Nanobody swaps against an S1 motif domain-containing protein from Micrococcales

The starting design was a 123-residue nanobody set against an S1 motif domain-containing protein from Micrococcales, possibly just one domain of it. Nothing here was measured: the structures were predicted, and every effect on binding was a computed judgment of the modelled interface. Residues are numbered sequentially along each chain, not by an antibody scheme.

Target: MDPDWIEHRRSDDRERVGWMKPVDDGFVAIDLLGRPRTGVVDWLHAEETLDALGIGYLADPYELRLESGDWLRVRIAEVSSASVRVKKDDWGDMSAPQIYYEVPFPVHEDLLRSLSRPDGR

Starting nanobody: QVQLVESGGGLVQAGGSLRLSCAASGFTSNNYIMGWYRQAPGKEREFVAAIWILRDTTYYADSVKGRFTISRDNAKNTVYLQMNSLKPEDTAVYYCAVRLLGSGGSQSSGTYWGQGTQVTVSS

This is the structural model for those sequences.
């Protein structure tokens, strides 16, 4: 993680919701996957964006790009500033093996993509 | 705790100048971002200018670039906004704000605000 990133936590529950990345003309809001969610904005705009995003998008379905080039349906299991752990989606099959993958942080969209609706994310 | 006291607001004719001051107290860190937001009646609060004290980096809204200058007192914890070439569109309540950084823990995760000072620019 870039040491210049400024951690942002919500004041009511102290939940980390992302970072503000300083740039020459302001800040970029960075989500928990390390992905930009704004252009260059002022610090309050970046904070408000992260507060509004919350953490709920981590519960969305995702796809992980395998070395084969195929996409595997996964769920996010853990996030940190070092890596993101995802679990193969077993569709509720309690007999399925628990298979995890590590994705480096920041997460590139070529490796892990959201299956959420594209209309406003 | 953290307190911000603005001063320097008032009434000025278009084309004139004003200088706002904000004195901050209640913290000892030199790693903070401090600056100004403004709000006109019926409008959302809008960013004006800020300075990141530790990095000595300044930020400006496009609408004020070239007309406003943010600076700081060498004694620290005080910032100034020099407003030149004022326009009626600059009329607003100007709020000082500070975000503490690098103080460790999560005690200062949000932004602290002053009470605001009125700036009125007449044509």
């Amino acid at each position: 993680m870039d040491p210049d990133w400024i951690e942002h936590r919500r004041s009511d529950d102290r939940e980390r919701v992302g970072w503000m990345k300083p740039v020459d003309d302001g800040f970029v809001a960075i989500d928990l996957l390390g992905r930009p969610r704004t252009g260059v904005v002022d610090w309050l705009h970046a904070e408000e964006t992260l507060d509004a995003l919350g953490i709920g998008y981590l519960a969305d379905p995702y796809e992980l790009r395998l070395e084969s080039g195929d996409w595997l349906r996964v769920r996010i299991a853990e996030v940190s500033s070092a890596s993101v752990r995802v679990k193969k989606d077993d569709w509720g099959d309690m007999s399925a093996p628990q298979i995890y993958y590590e994705v480096p942080f920041p997460v590139h969209e070529d490796l892990l993509r959201s299956l959420s609706r594209p209309d406003g994310r | 705790q953290v307190q911000l006291v603005e001063s320097g607001g008032g009434l000025v004719q278009a084309g004139g100048s004003l200088r706002l001051s904000c004195a901050a107290s209640g913290f000892t860190s030199n790693n903070y971002i401090m600056g100004w937001y403004r709000q006109a009646p019926g409008k959302e609060r809008e960013f004006v200018a800020a300075i990141w004290i530790l990095r000595d980096t300044t930020y400006y809204a496009d609408s004020v670039k070239g007309r406003f200058t943010i600076s700081r007192d060498n004694a620290k914890n005080t910032v100034y906004l020099q407003m030149n070439s004022l326009k009626p569109e600059d009329t607003a309540v100007y709020y000082c704000a500070v975000r503490l950084l690098g103080s460790g823990g999560s005690q200062s995760s949000g932004t602290y605000w002053g009470q605001g000072t009125q700036v009125t620019v007449s044509s």

The nanobody sat on the target using its framework as well as its CDR loops. Binder I33, Y37, A50, A97, R99 and T111 gathered around target W43, in a helix that also carries L44 and E47. From the framework, Y37 hydrogen-bonded to target D42 and the backbone of L44, F47 lay against D42, and W113 against L44. In CDR2, W52 rested on target I6 and P22, and Y59 on D25, G26 and F27. CDR3 reached along a target strand, with L101 on I6 and S109 on R9.

Each mutant was made from the best design so far, called the baseline, and compared with it.

1. After V98I, S106E and T111A, the binder showed a loss in predicted affinity relative to the baseline. The mutant could not be placed reliably on the target. Binder V98 and S106 had made no consistent contact, whereas T111 had hydrogen-bonded to target W43 and E47. Alanine has no hydroxyl to make those bonds, so T111A was the natural suspect, though the three swaps were not separated.

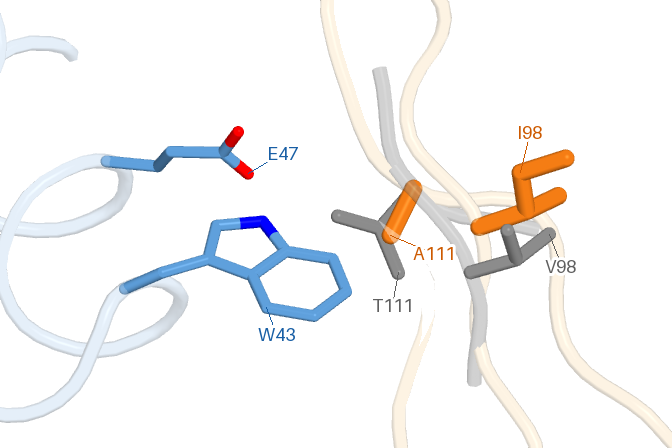
Binder swaps T111A and V98I beside target W43 and E47, with old side chains in gray, new ones in orange and target residues in blue. Here and below, any dashes link polar atoms that lie close in one sampled model; only those that persist from model to model count as bonds in the text.

2. Taken on its own, S109L appeared to disfavor binding in the prediction. This CDR3 serine had rested against target R9, and with leucine the binder's position became uncertain. A larger, purely hydrophobic side chain may have been a poor neighbor for the charged arginine.

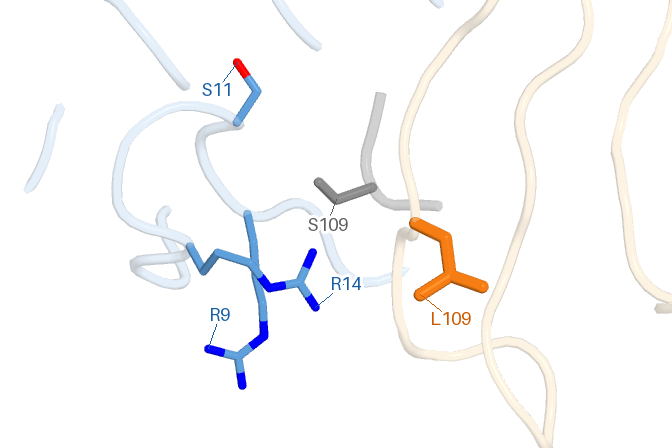
Binder swap S109L with target R9, S11 and R14.

3. From what the model said, R99Y with T111R likely diminished binding by a wide margin. Binder R99 had formed a salt bridge with target E47, hydrogen-bonded to the backbone of E7 and leaned on W43. The pair of swaps gave up both that arginine and T111's hydroxyl, and no dependable complex emerged. An arginine at 111 evidently did not make up for them, but this mutant could not show which swap was responsible.

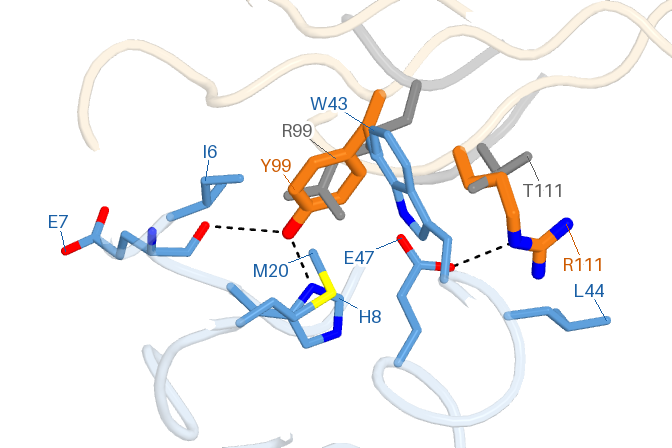
Binder swaps R99Y and T111R with target residues including E7, H8, W43 and E47.

4. The A97W mutant's predicted engagement with the target faded sharply. Binder A97 had tucked its methyl group against target W43, among several other binder side chains. The tryptophan version found no convincing fit, probably because there was no room for a second indole beside the target's own.

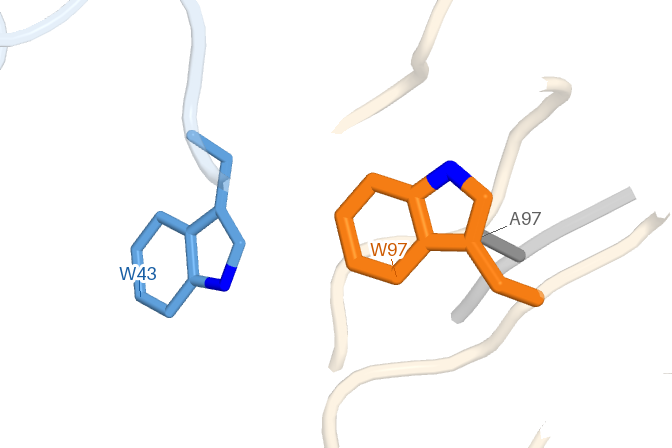
Binder swap A97W next to target W43.

5. In simulations of the complex, the R55E mutant bound far less favorably than the baseline. Binder R55, in CDR2, had only grazed target D4 and P22, so its direct contacts hardly explained a loss that large. Charge offered a plausible reason: the swap put a negative side chain near D4, on a surface with several other acidic residues. The mutant's own placement was too uncertain to confirm this.

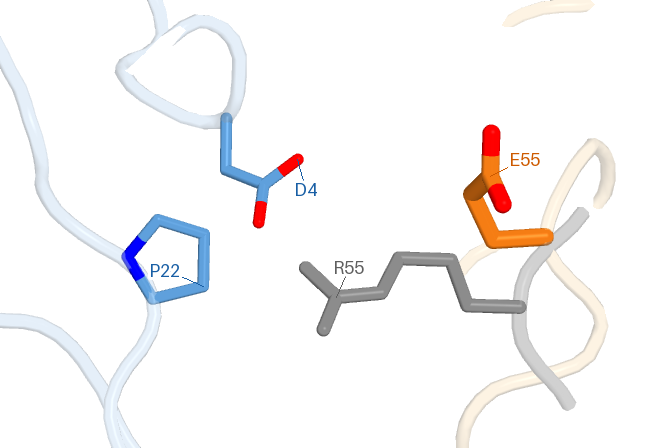
Binder swap R55E with target D4 and P22.

6. After I33L and R99Y, the binder showed a gain in predicted affinity over the baseline. Binder L33 kept the isoleucine's contacts with target F27 and W43 and also reached I6. Y99 gave up the salt bridge to target E47 and the bond to the E7 backbone, but it hydrogen-bonded to H8 and lay against H8, M20, W43 and E47. The backbone of binder T111 also picked up a hydrogen bond to E47. A ring tipped with a hydroxyl seemed well suited to this partly hydrophobic, partly polar site, although the credit belonged to the pair. The result also cast suspicion on T111R in mutant 3. Both swaps joined the baseline.

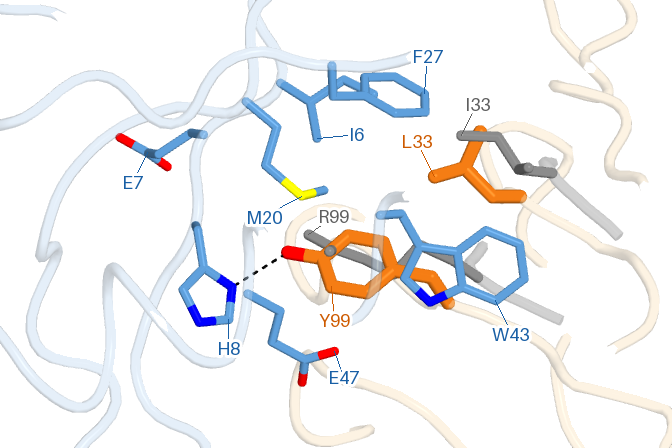
Binder swaps R99Y and I33L with target residues including I6, H8, M20, F27, W43 and E47.

7. By itself, L101F appeared to favor binding in the model. Binder residue 101 sat on target I6 both before and after, while binder S108 lost its contact with target S11. The contacts alone did not explain the gain, though a broad, flat ring may have covered the isoleucine better than leucine had. F101 was carried forward.

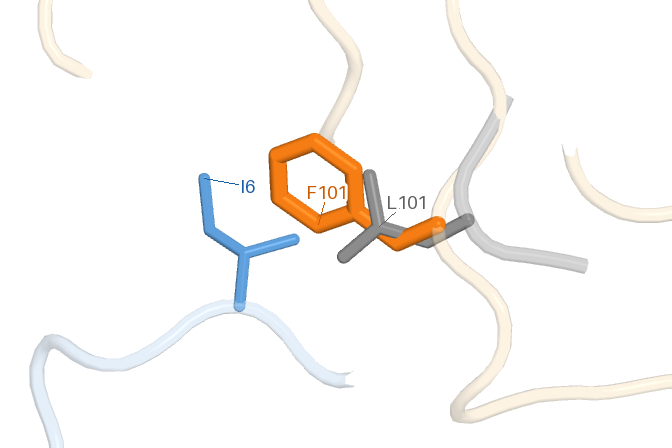
Binder swap L101F against target I6.

8. Going by the model, G35W with F101Y likely weakened binding severely. Binder G35 had just brushed target W43, and F101 had covered I6. With no trustworthy structure for the mutant, either swap could have been at fault. Tryptophan in place of glycine may have crowded W43, as suspected for A97W, or the tyrosine's hydroxyl may have sat badly at a hydrophobic contact.

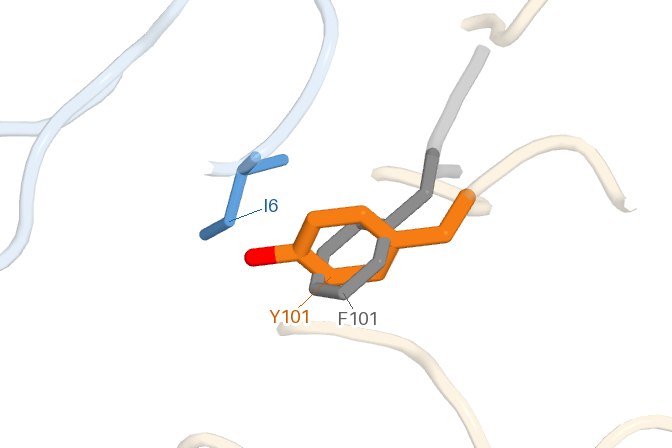
Binder swap F101Y near target I6, with the mutant laid onto the earlier design's pose.

9. With Y99R and T111V, modelled engagement with the target fell away steeply. No clear binding arrangement remained. Returning to arginine removed the ring that had lain across target H8, M20, W43 and E47. Valine has nearly the shape of threonine, but its side chain cannot hydrogen-bond to target W43 or E47. Since R99 had been workable in the starting design, the missing hydroxyl at 111 probably contributed.

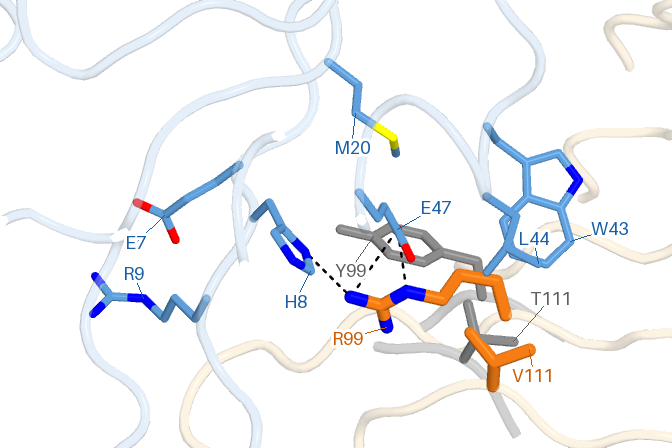
Binder swaps Y99R and T111V with target residues including H8, M20, W43, L44 and E47.

10. In simulation, the mutant carrying G102S and T111N bound much less favorably than the baseline. Binder G102 had made only glancing contact with target E7, R9 and R14. T111 had been closely engaged, bonding to W43 and E47 and resting on L44. Asparagine can hydrogen-bond too, but its longer reach and lack of a methyl group may have spoiled that fit. The mutant's position was unresolved, and the blame could not be divided.

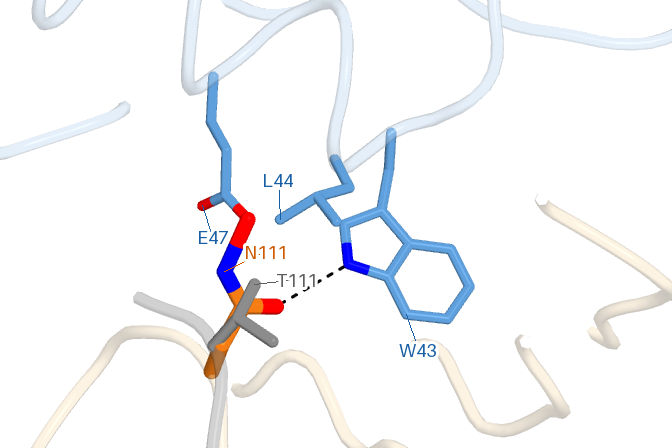
Binder swap T111N with target W43, L44 and E47.

11. After Y99G, the binder showed a large drop in predicted affinity against the baseline. Glycine left no side chain to bond to target H8 or to fill the space between H8, M20, W43 and E47, and the nanobody no longer settled in a definite place. It may also have loosened CDR3. As a single swap, this was direct evidence that the modelled interface depended on position 99.

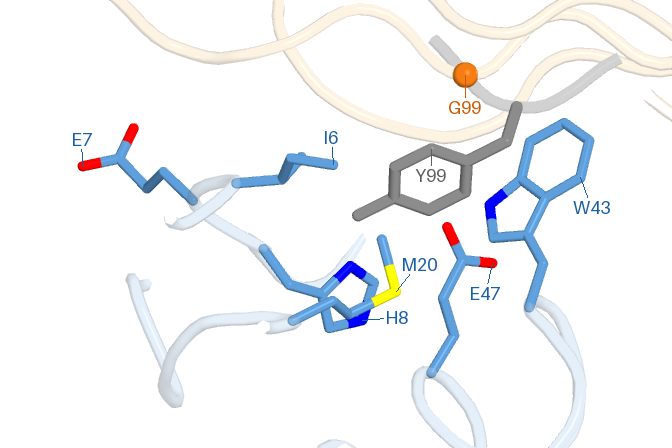
Binder swap Y99G with target residues including H8, M20, W43 and E47.

12. Taken together, S109T and T111Y appeared to disfavor binding strongly in the prediction. In this baseline, binder S109 had hydrogen-bonded to the backbone of target R9, and T111 to W43 and E47. Both replacements kept a hydroxyl, yet the complex was poorly defined. Threonine added only a methyl group, while tyrosine moved its hydroxyl out to the end of a bulky ring, making T111Y the likelier culprit.

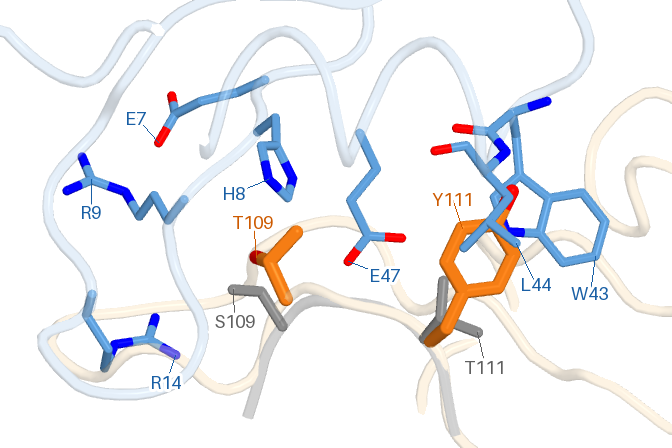
Binder swaps T111Y and S109T with target residues including R9, W43, L44 and E47, with the mutant laid onto the earlier design's pose.

13. From what the model said, Y59F likely had little or no effect on binding. Binder F59 kept the tyrosine's contacts with target D25, G26 and F27 and added P22, which binder W52 let go. Binder F47 gained contact with target W43, and the backbone of Y60 bonded to D25. The ring seemed to do the work here, with the hydroxyl dispensable. With no gain, the baseline kept Y59.

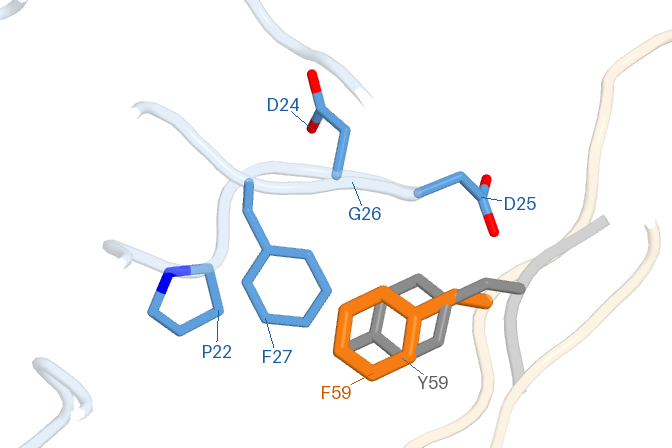
Binder swap Y59F with target P22, D24, D25, G26 and F27.

14. With M34L, A50G and G102S, predicted engagement with the target intensified. Binder S102 hydrogen-bonded to both the side chain and backbone of target E7 and lay against R9, where glycine had only skimmed the surface. Residue 34 stayed at the fringe of target W43, and residue 50 withdrew to the fringe on losing its methyl. Binder F47 now met W43 while A97 lost that contact, W52 reached target F27, and R55 settled against D4. The serine's bonds were the most visible explanation, but no swap was tested alone. Its presence here did point toward T111N as the trouble in mutant 10. All three swaps entered the baseline.

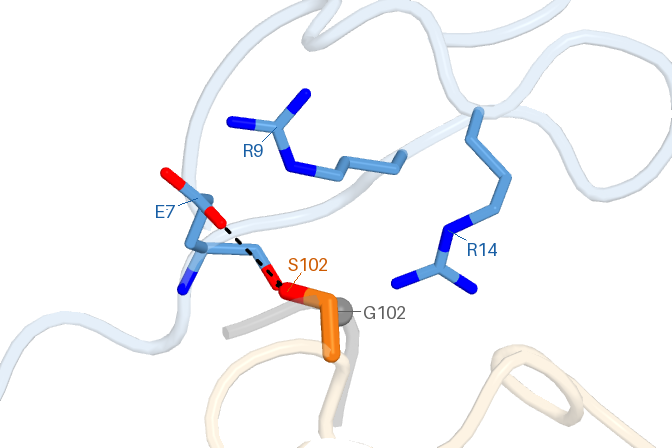
Binder swap G102S with target E7, R9 and R14.

15. In the simulated complex, the G35N and R55S mutant bound far less favorably than the baseline. By now binder R55 had formed a salt bridge with target D4, which serine could not replace. Asparagine at 35 introduced a polar side chain where glycine had sat at the edge of target W43. The predicted arrangement was unreliable, and both swaps were plausible causes.

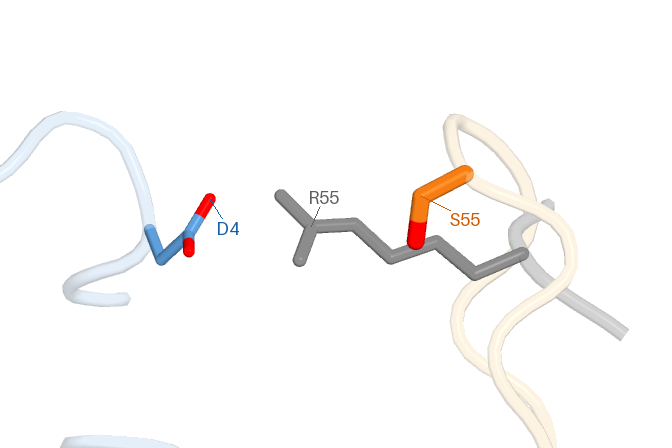
Binder swap R55S near target D4.

16. After R55S alone, the binder lost predicted affinity relative to the baseline. The serine held no lasting contact with the target, so the salt bridge to D4 was gone. Together with the heavier loss from R55E, this suggested a preference for positive charge at 55. The loss was also milder than in mutant 15, implying that G35N had done harm of its own.

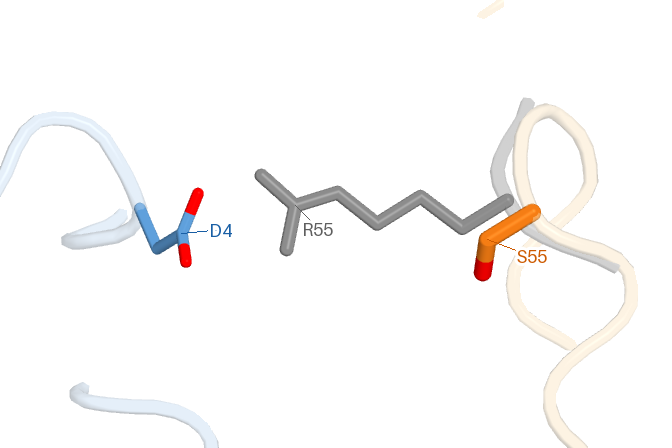
Binder swap R55S and target D4.

17. On its own, Y99N appeared to disfavor binding heavily in the model. Asparagine kept some hydrogen-bonding ability, but the mutant had no well-supported position on the target. It was probably too short to reach target H8 while covering M20, W43 and E47. As with Y99G, the site seemed to need a large side chain.

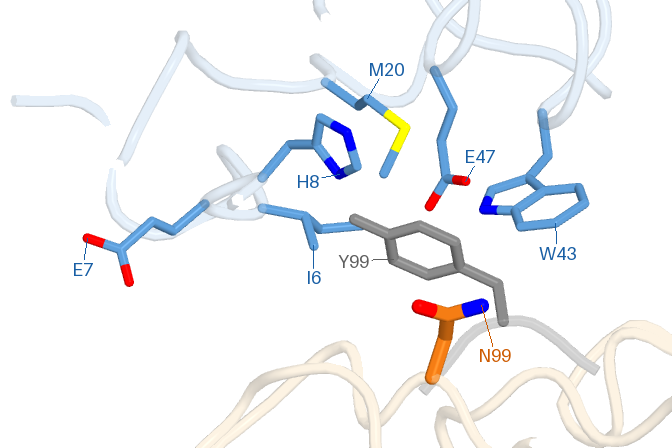
Binder swap Y99N with target residues including H8, M20, W43 and E47.

The best design overall was mutant 14, which carried I33L, M34L, A50G, R99Y, L101F and G102S. It was predicted to bind far better than the starting nanobody, and its interface was modelled with confidence.

Final nanobody: QVQLVESGGGLVQAGGSLRLSCAASGFTSNNYLLGWYRQAPGKEREFVAGIWILRDTTYYADSVKGRFTISRDNAKNTVYLQMNSLKPEDTAVYYCAVYLFSSGGSQSSGTYWGQGTQVTVSS

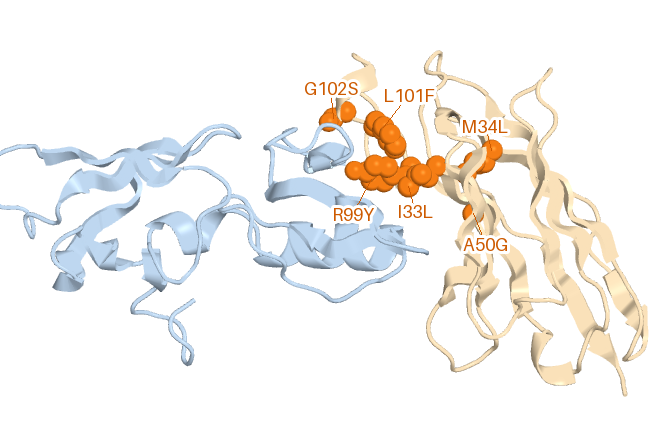
The whole final complex, with the target in pale blue, the binder in pale orange and side chains that differ from the start as orange spheres.

The predictions favored a binder that enclosed target W43 without crowding it. Binder L33, Y37, F47, Y99 and T111 did the enclosing, with Y37 also bonding to target D42 and W113 covering L44. Position 99 did best with a large aromatic side chain able to hydrogen-bond to target H8. Position 111 appeared to need threonine's compact hydroxyl for W43 and E47: every mutant that replaced it fared worse, though each carried other swaps.

Farther out, the predictions favored phenylalanine at 101 on target I6, tolerated either tyrosine or phenylalanine at 59, and preferred arginine at 55 opposite target D4. The final model also paired binder K65 with target D25, and used small polar serines at 102 and 109 to bond to target E7 and R14. The things to avoid were bulk at 97 and probably 35, a small side chain at 99, leucine at 109, and above all at position 55, a negative charge facing this acidic surface.